Engineer: A cysteine near a helix end, followed by a valine and three glycines, marks this site on an Acinetobacter helix-turn-helix domain-containing protein. The binder is an antibody Fv, numbered sequentially along each chain.

Target: MKKQLSMMSDFEKQKLLNQFLHAPTEQLFPQESVAVYLQCSTNTLQRLRCVGGGMPYTKIGRTVAYKKQDVLEYQESRTVMNTAQLAS

Starting binder: VH: QVQLQQSGPRLVRPSQTLSLTCAISGDSVNNEYSAWSWIRQSPSRGLEWLGRTVFLGSWRNYYAVSVKSRITVNPDTSRNQFTLQLNSVTPEDTALYYCARISAEDGEGGGFHYWGQGTLVTVSS VL: QSALTQPASVSGSPGQSITISCTGTSSNIGLYGDVSWYQQHPDKAPKVLLYDDDERASGVSSRFSGSKSGNTASLTISGLQAEDQADYHCSSKASGNLRVFGGGTKLTVL

Predicted structure:
Amino acid sequence: MKKQLSMMSDFEKQKLLNQFLHAPTEQLFPQESVAVYLQCSTNTLQRLRCVGGGMPYTKIGRTVAYKKQDVLEYQESRTVMNTAQLAS
Amino acid sequence: QVQLQQSGPRLVRPSQTLSLTCAISGDSVNNEYSAWSWIRQSPSRGLEWLGRTVFLGSWRNYYAVSVKSRITVNPDTSRNQFTLQLNSVTPEDTALYYCARISAEDGEGGGFHYWGQGTLVTVSS
Amino acid sequence: QSALTQPASVSGSPGQSITISCTGTSSNIGLYGDVSWYQQHPDKAPKVLLYDDDERASGVSSRFSGSKSGNTASLTISGLQAEDQADYHCSSKASGNLRVFGGGTKLTVL
């Protein structure tokens, strides 16, 4: 049974983060793990999927999963884009 | 209530640039929960999504492969509108052009719930 | 990006059920899903019926339902009525943060 992120303890969130950090780059993760890593809500991830412009994902039935490599590439692209906006 | 009002010329000559404007009321073009698209319709191709602009900390644009080399979608926050620019048009670009909105707000999900009134553009010499 | 395939036309009698198919590929319907369906009457803009595969838009009758299996989505209209005579379009997310539409289906109510 998957627990919503907002109901997780700091210990549970640290466990998700550790699992993400130590996984191979090809491993798939549910949105809760990705939200912990990116320090955002799962609602933010859903909104990015809706409007388009977030990281790639896989949807099998109603289950959403993200590949670790794509999450890392998304984070890198946000860092570069934010730097360019501040310089302008 | 969100409304989309289109404007622009109805006749464009081949090789020229087609330019259309979609004025927004009831929302802001830079609302991070909204994405702004151009869609066209012709008898031979049906509905065809052309592209989108969305503000997610910066402006992000996505264009259909079929028109990517010729299209630009430009937001304008001061006038609260977004424009379509399609370069080097041919008669195959003759269509009814729509602007449309997707909103990530509660109860509206991933569909195009709001459409402009449509602008029939004829490309002819 | 590949277009989605719909039958050019379907027909049904009042009170019957009909299904309109929308077939894509593993780079759109099969991977991302989030199929949406639009009804379009003559001289009007399309109106969303369903989004996110099977969610009904506000004010849309429960006679309209959606499903998806593999690369194919379906719109089912039960209890056909004369006012259901219209064009029906499907749309899906596609790779690269793009979108695609089907070619459209003309529904005739006989």
């Amino acid at each position: 049974m998957k627990k919503q992120l907002s109901m997780m303890s700091d210990f549970e969130k640290q466990k998700l983060l550790n699992q993400f950090l130590h996984a191979p780059t090809e491993q798939l993760f549910p949105q809760e793990s990705v939200a912990v890593y990116l320090q955002c809500s799962t609602n933010t991830l859903q909104r990015l999927r809706c409007v388009g412009g977030g990281m790639p994902y896989t949807k099998i039935g109603r289950t959403v999963a993200y590949k670790k490599q794509d999450v890392l590439e998304y984070q890198e692209s946000r860092t570069v884009m934010n730097t360019a906006q501040l310089a302008s | 209530q969100v409304q989309l009002q289109q404007s622009g010329p109805r006749l464009v000559r081949p090789s020229q640039t087609l330019s259309l404007t979609c004025a927004i009321s009831g929302d802001s073009v830079n609302n991070e929960y909204s994405a702004w698209s151009w869609i066209r319709q012709s008898p031979s191709r049906g509905l065809e999504w052309l592209g989108r602009t969305v503000f997610l900390g910066s402006w992000r644009n996505y264009y259909a492969v079929s028109v990517k080399s010729r299209i630009t979608v430009n937001p304008d926050t001061s006038r609260n509108q977004f424009t379509l620019q399609l370069n080097s048009v041919t008669p195959e670009d003759t269509a009814l052009y729509y602007c449309a909105r997707i909103s990530a707000e509660d109860g509206e999900g991933g569909g195009f719930h709001y459409w402009g009134q449509g602008t029939l553009v004829t490309v002819s010499s | 990006q590949s277009a989605l395939t719909q039958p050019a036309s379907v027909s049904g009698s009042p009170g019957q059920s009909i299904t309109i198919s929308c077939t894509g590929t593993s780079s759109n319907i099969g991977l991302y899903g989030d199929v949406s369906w639009y009804q379009q009457h003559p001289d009007k803009a399309p109106k969303v019926l369903l989004y996110d595969d099977d969610e009904r838009a506000s004010g849309v009758s429960s006679r309209f339902s959606g499903s998806k299996s593999g690369n194919t989505a379906s719109l089912t209209i039960s209890g056909l009525q004369a006012e259901d005579q219209a064009d029906y379009h499907c749309s899906s997310k596609a790779s690269g943060n793009l979108r695609v539409f089907g070619g459209g289906t003309k529904l005739t109510v006989l």

Analyst: Every structure and effect here is computed rather than measured, resting on a model's assessment of the predicted interface.

Engineer: What do heavy Leu56Tyr and heavy Ala104Trp together do to affinity?

Analyst: They sharply reduce predicted affinity. In the parent sequence, heavy Leu56 lies against target Leu48, Val51 and Gly53, and heavy Ala104 against target Arg47 and Cys50. The variant cannot be placed reliably. Crowding by larger rings is plausible, but neither substitution can be blamed alone.

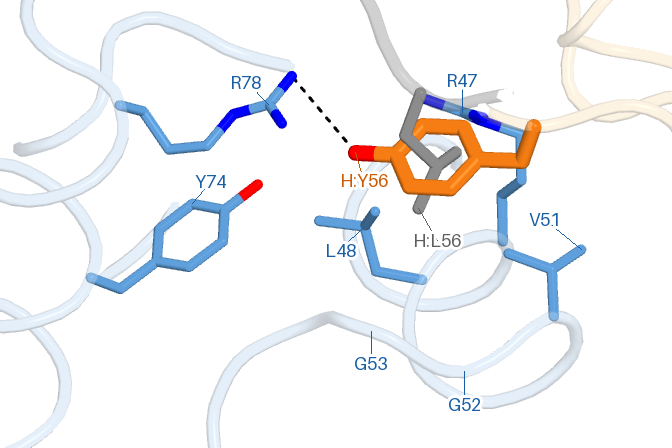
Heavy Leu56Tyr, with the old side chain gray, the new one orange, and target residues including Leu48, Val51 and Gly53 blue. These views use one predicted model apiece and draw its polar contacts as dashes; the discussion ignores those that don't recur across predictions.

Engineer: Light Asp54Leu: gain, loss, or wash?

Analyst: A predicted wash. This CDR-L2 aspartate forms a salt bridge with target Arg62, whereas leucine makes no lasting contact, so the bridge appears dispensable.

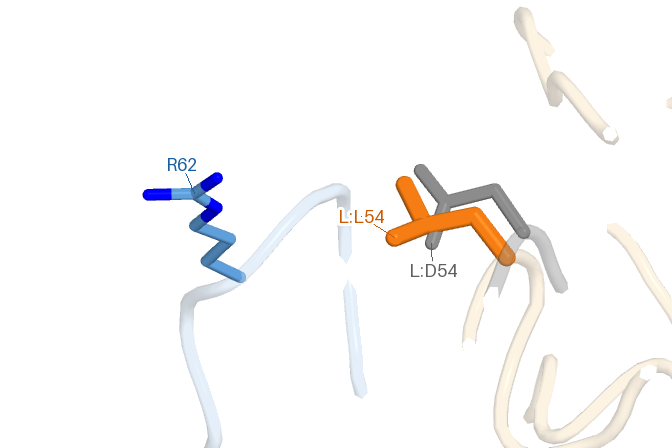
Light Asp54Leu with target Arg62.

Engineer: Does heavy Arg60Leu make a weaker binder?

Analyst: No, modelled binding is about unchanged. In CDR-H2, arginine hydrogen-bonds to the backbone of target Gly53. Leucine rests against that glycine instead, apparently an acceptable trade.

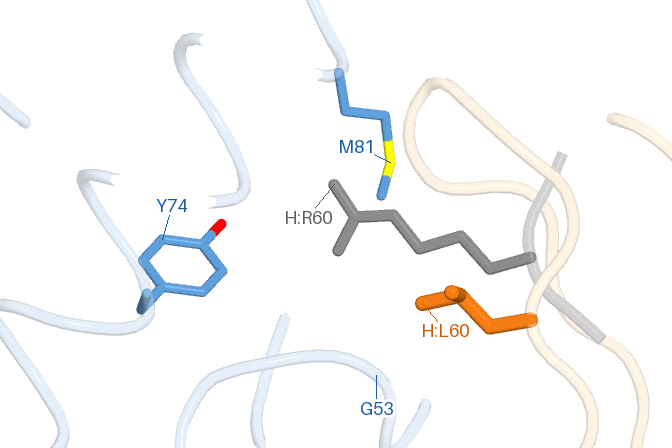
Heavy Arg60Leu with target Gly53, Tyr74 and Met81.

Engineer: Is binding increased, decreased, or unchanged with heavy Arg52Leu?

Analyst: Decreased, by prediction. This CDR-H2 arginine hydrogen-bonds to the backbone of target Val51 and touches target Gly52. Leucine keeps neither contact, and the backbone bond between light Leu31 and target Lys59 also goes. Helix ends expose carbonyls, which probably suit a long hydrogen-bond donor.

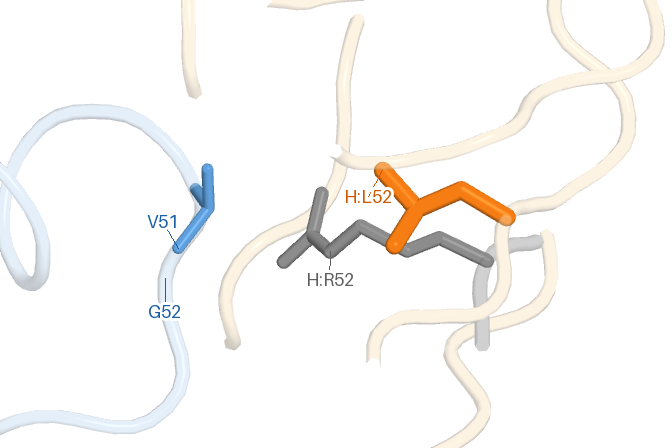
Heavy Arg52Leu with target Val51 and Gly52.

Engineer: Is binding lost with heavy Arg60Gln plus light Asn28Asp?

Analyst: No, it is predicted to hold. The glutamine gives up the hydrogen bond to target Gly53 and only grazes it and target Met81. Light position 28 has no stable target contact either way.

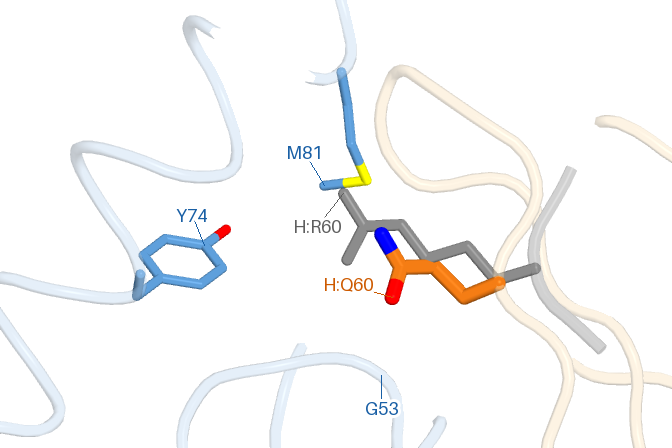
Heavy Arg60Gln with target Gly53, Tyr74 and Met81.

Engineer: What does light Asp54Gln do to affinity?

Analyst: It leaves expected affinity about where it is. A neutral hydrogen bond replaces the salt bridge to target Arg62, again suggesting that charge is optional here.

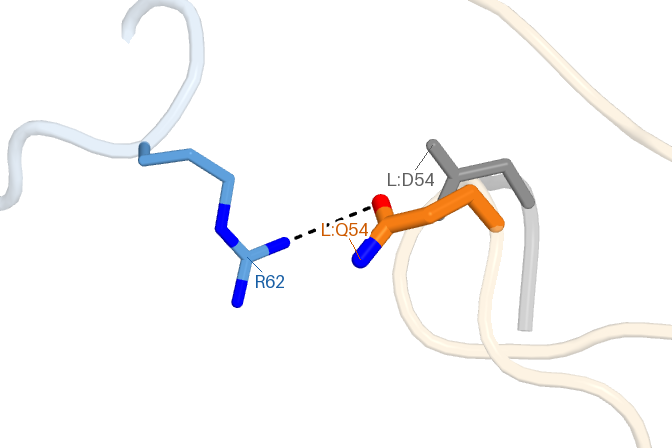
Light Asp54Gln with target Arg62.

Engineer: A quick check on heavy Tyr33Arg with light Asp52Glu: gain, loss, or wash?

Analyst: A wash, as modelled. Heavy Tyr33 in CDR-H1 leans on target Arg47 and hydrogen-bonds to it; arginine keeps the packing but brings like charges together. Light Asp52 skims target Arg62, while glutamate finds no steady partner, and light Asn97 leaves target Gly52. These contacts don't explain why nothing suffers.

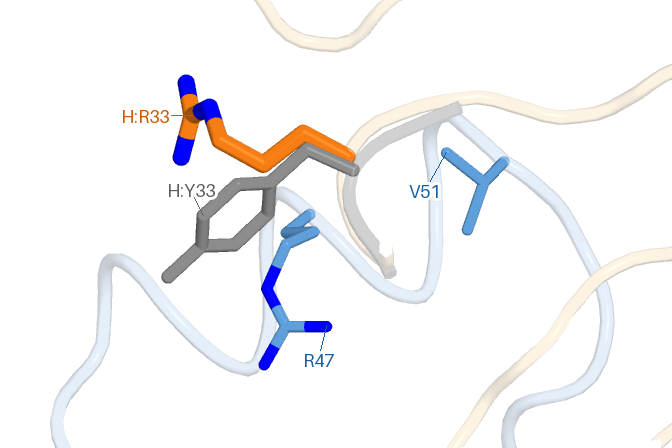
Heavy Tyr33Arg with target Arg47 and Val51.

Engineer: Does light Asp34Glu weaken the binder?

Analyst: No, computed binding stays level. Both acids at this CDR-L1 position hydrogen-bond to target Tyr57 and pair with the charge of target Lys59. Glutamate also lies along that lysine, without evident benefit. The parent sequence is still the starting one.

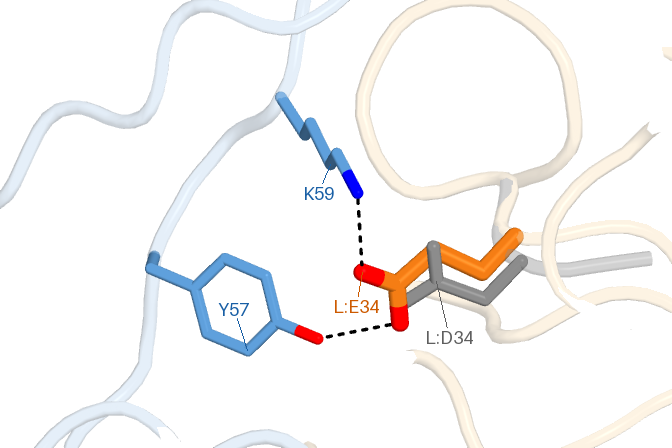
Light Asp34Glu with target Tyr57 and Lys59.

Engineer: Classify the trial of light Asp52Trp with light Arg99Ile: binding increased, decreased, or unchanged?

Analyst: Increased in the prediction, so both enter the parent sequence. Where aspartate only skims target Arg62, the CDR-L2 tryptophan covers target Tyr57, Lys59 and Val64, and its backbone hydrogen-bonds to that lysine. A broad ring plausibly suits this aromatic and aliphatic surface. Light position 99 has no persistent contact before or after, but could act indirectly, so the credit belongs to the pair.

The binder also shifts. Heavy Glu32 meets target Arg47, and heavy Glu108 touches target Gln46 and forms a salt bridge with target Arg49. Heavy Leu56 leaves target Val51 and Gly53, and heavy Ala104 leaves target Arg47.

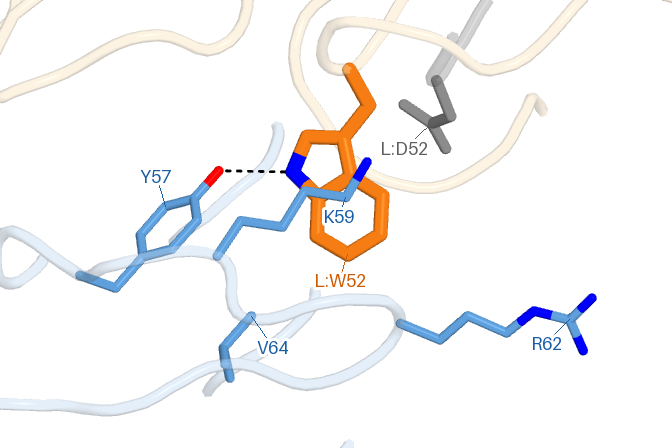
Light Asp52Trp with target Tyr57, Lys59, Arg62 and Val64.

Engineer: Is binding lost with light Leu31Gln?

Analyst: No, predicted binding improves, and the substitution is carried forward. In the shifted parent sequence, this CDR-L1 leucine only brushes target Tyr57. Glutamine hydrogen-bonds to that tyrosine's backbone and restores the backbone-to-backbone bond with target Lys59, though light Tyr32 loses contact with target Pro56. The amide may anchor the loop beside the target strand.

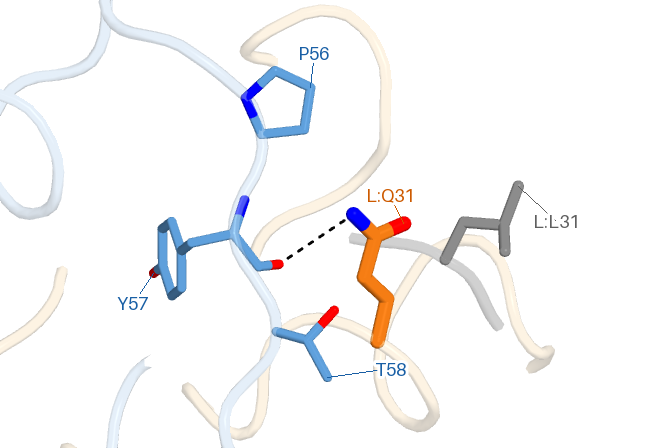
Light Leu31Gln with target Pro56, Tyr57 and Thr58.

Engineer: What does light Asn97Asp do to affinity?

Analyst: It raises modelled affinity and joins the parent sequence. Both residues in CDR-L3 hydrogen-bond to the backbone of target Gly53, but packing moves from there to target Gly52. Light Lys93 settles against target Tyr57 while losing hydrogen bonds to the backbones of target Arg49 and Cys50, and heavy Tyr62 leaves target Gly53. This exchange doesn't clearly explain the gain.

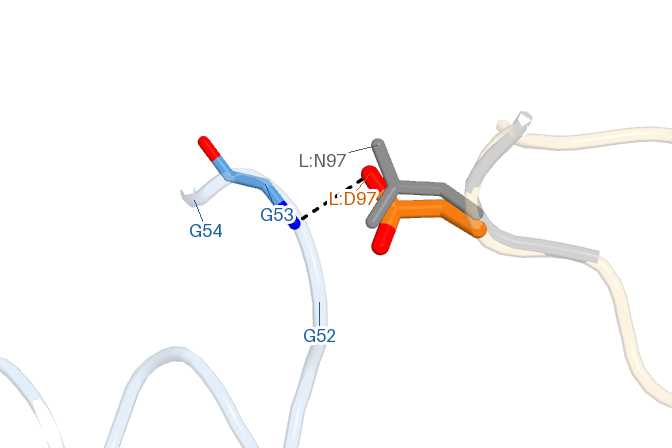
Light Asn97Asp with target Gly52, Gly53 and Gly54.

Engineer: Heavy Ala35Tyr: gain, loss, or wash?

Analyst: A large predicted loss. The CDR-H1 alanine sits against target Val51, and with tyrosine the model finds no dependable arrangement. A space fitting a methyl group probably cannot take a ring.

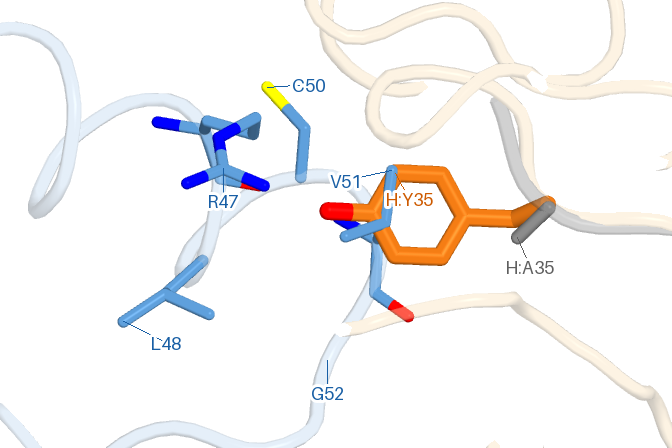
Heavy Ala35Tyr laid onto the parent sequence's pose, with target residues including Cys50, Val51 and Gly52.

Engineer: Does light Asp34Phe make a weaker binder?

Analyst: Yes, weaker by prediction. Aspartate now has only marginal contact with target Tyr57, and phenylalanine reaches target Cys50. Light Gly33 loses its backbone bond to target Lys59, while light Tyr32 gains one to target Tyr57. Light Lys93 trades that tyrosine for the backbone of target Arg49. Since glutamate is tolerated in the earlier pose, bulk or lost polarity may be disturbing CDR-L1.

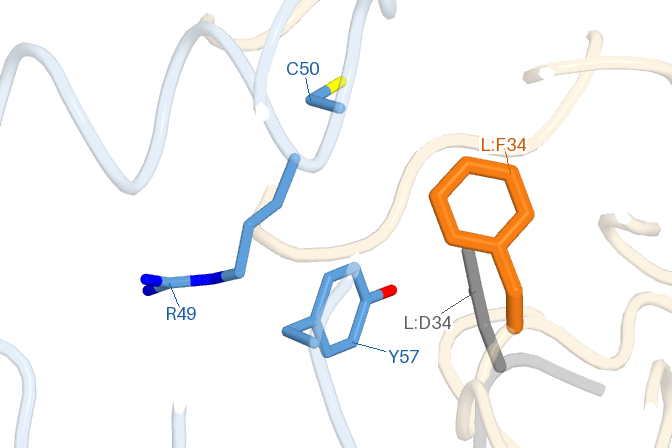
Light Asp34Phe with target Arg49, Cys50 and Tyr57.

Engineer: With light Gln31Val, is binding increased, decreased, or unchanged?

Analyst: Decreased, as computed, so glutamine stays. Valine merely grazes target Tyr57 and Thr58, and the hydrogen bonds to the backbones of target Tyr57 and Lys59 disappear, although light Lys93 regains its bond to target Arg49. Like leucine, valine lacks a polar tip, which likely explains why both trail glutamine.

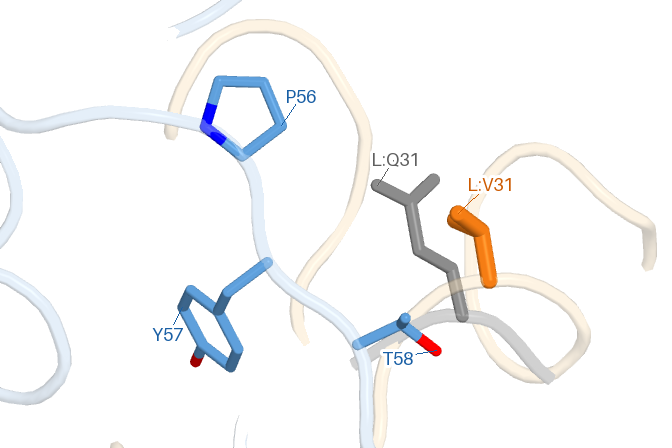
Light Gln31Val with target Pro56, Tyr57 and Thr58.

Engineer: Is binding lost with heavy Arg60Trp?

Analyst: No, it is expected to be preserved, and the parent sequence stands. Arginine now rests on target Met81, and tryptophan on target Gln85. With leucine and glutamine also neutral, this position seems permissive.

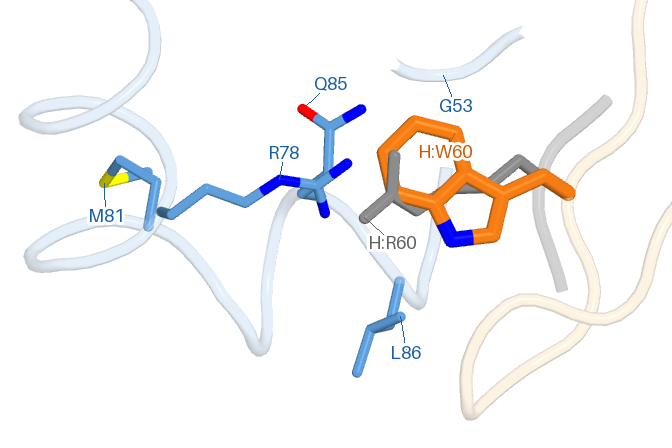
Heavy Arg60Trp with target residues including Met81 and Gln85.

Engineer: Which design comes out best overall?

Analyst: The one carrying light Leu31Gln, Asp52Trp, Asn97Asp and Arg99Ile. Its interface is confidently modelled, and its predicted binding is far better than the start's.

Final sequence: VH: QVQLQQSGPRLVRPSQTLSLTCAISGDSVNNEYSAWSWIRQSPSRGLEWLGRTVFLGSWRNYYAVSVKSRITVNPDTSRNQFTLQLNSVTPEDTALYYCARISAEDGEGGGFHYWGQGTLVTVSS VL: QSALTQPASVSGSPGQSITISCTGTSSNIGQYGDVSWYQQHPDKAPKVLLYWDDERASGVSSRFSGSKSGNTASLTISGLQAEDQADYHCSSKASGDLIVFGGGTKLTVL

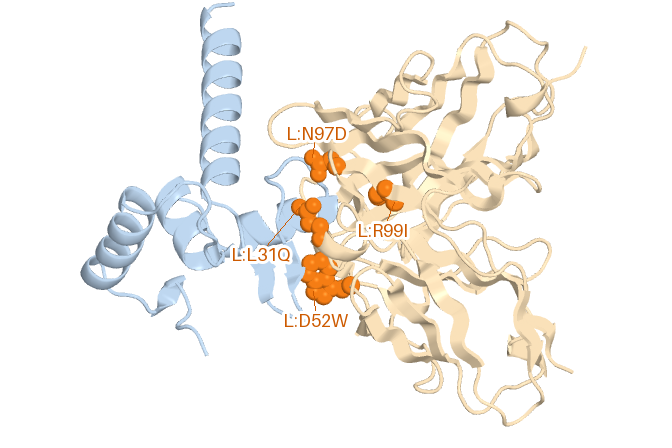
The whole final complex, with the target pale blue, the binder pale orange, and side chains differing from the start as orange spheres.

Engineer: What does this target want from a binder?

Analyst: Around target Tyr57 and Lys59, the predictions favor a hydrogen-bonding amide at light 31 and a broad aromatic at light 52, the latter assessed only alongside light Ile99. By the target's glycine loop, they prefer aspartate to asparagine at light 97. Around target Cys50 and Val51, they favor keeping the donor heavy Arg52 and the small heavy Ala35, amid nonpolar contacts from heavy Val54, Ile102 and Ala104.

Heavy 60 and light 54 tolerate varied chemistry. The predictions disfavor leucine at heavy 52, aliphatic side chains at light 31, and bulky rings at heavy 35, at light 34, or at heavy 56 and 104 together.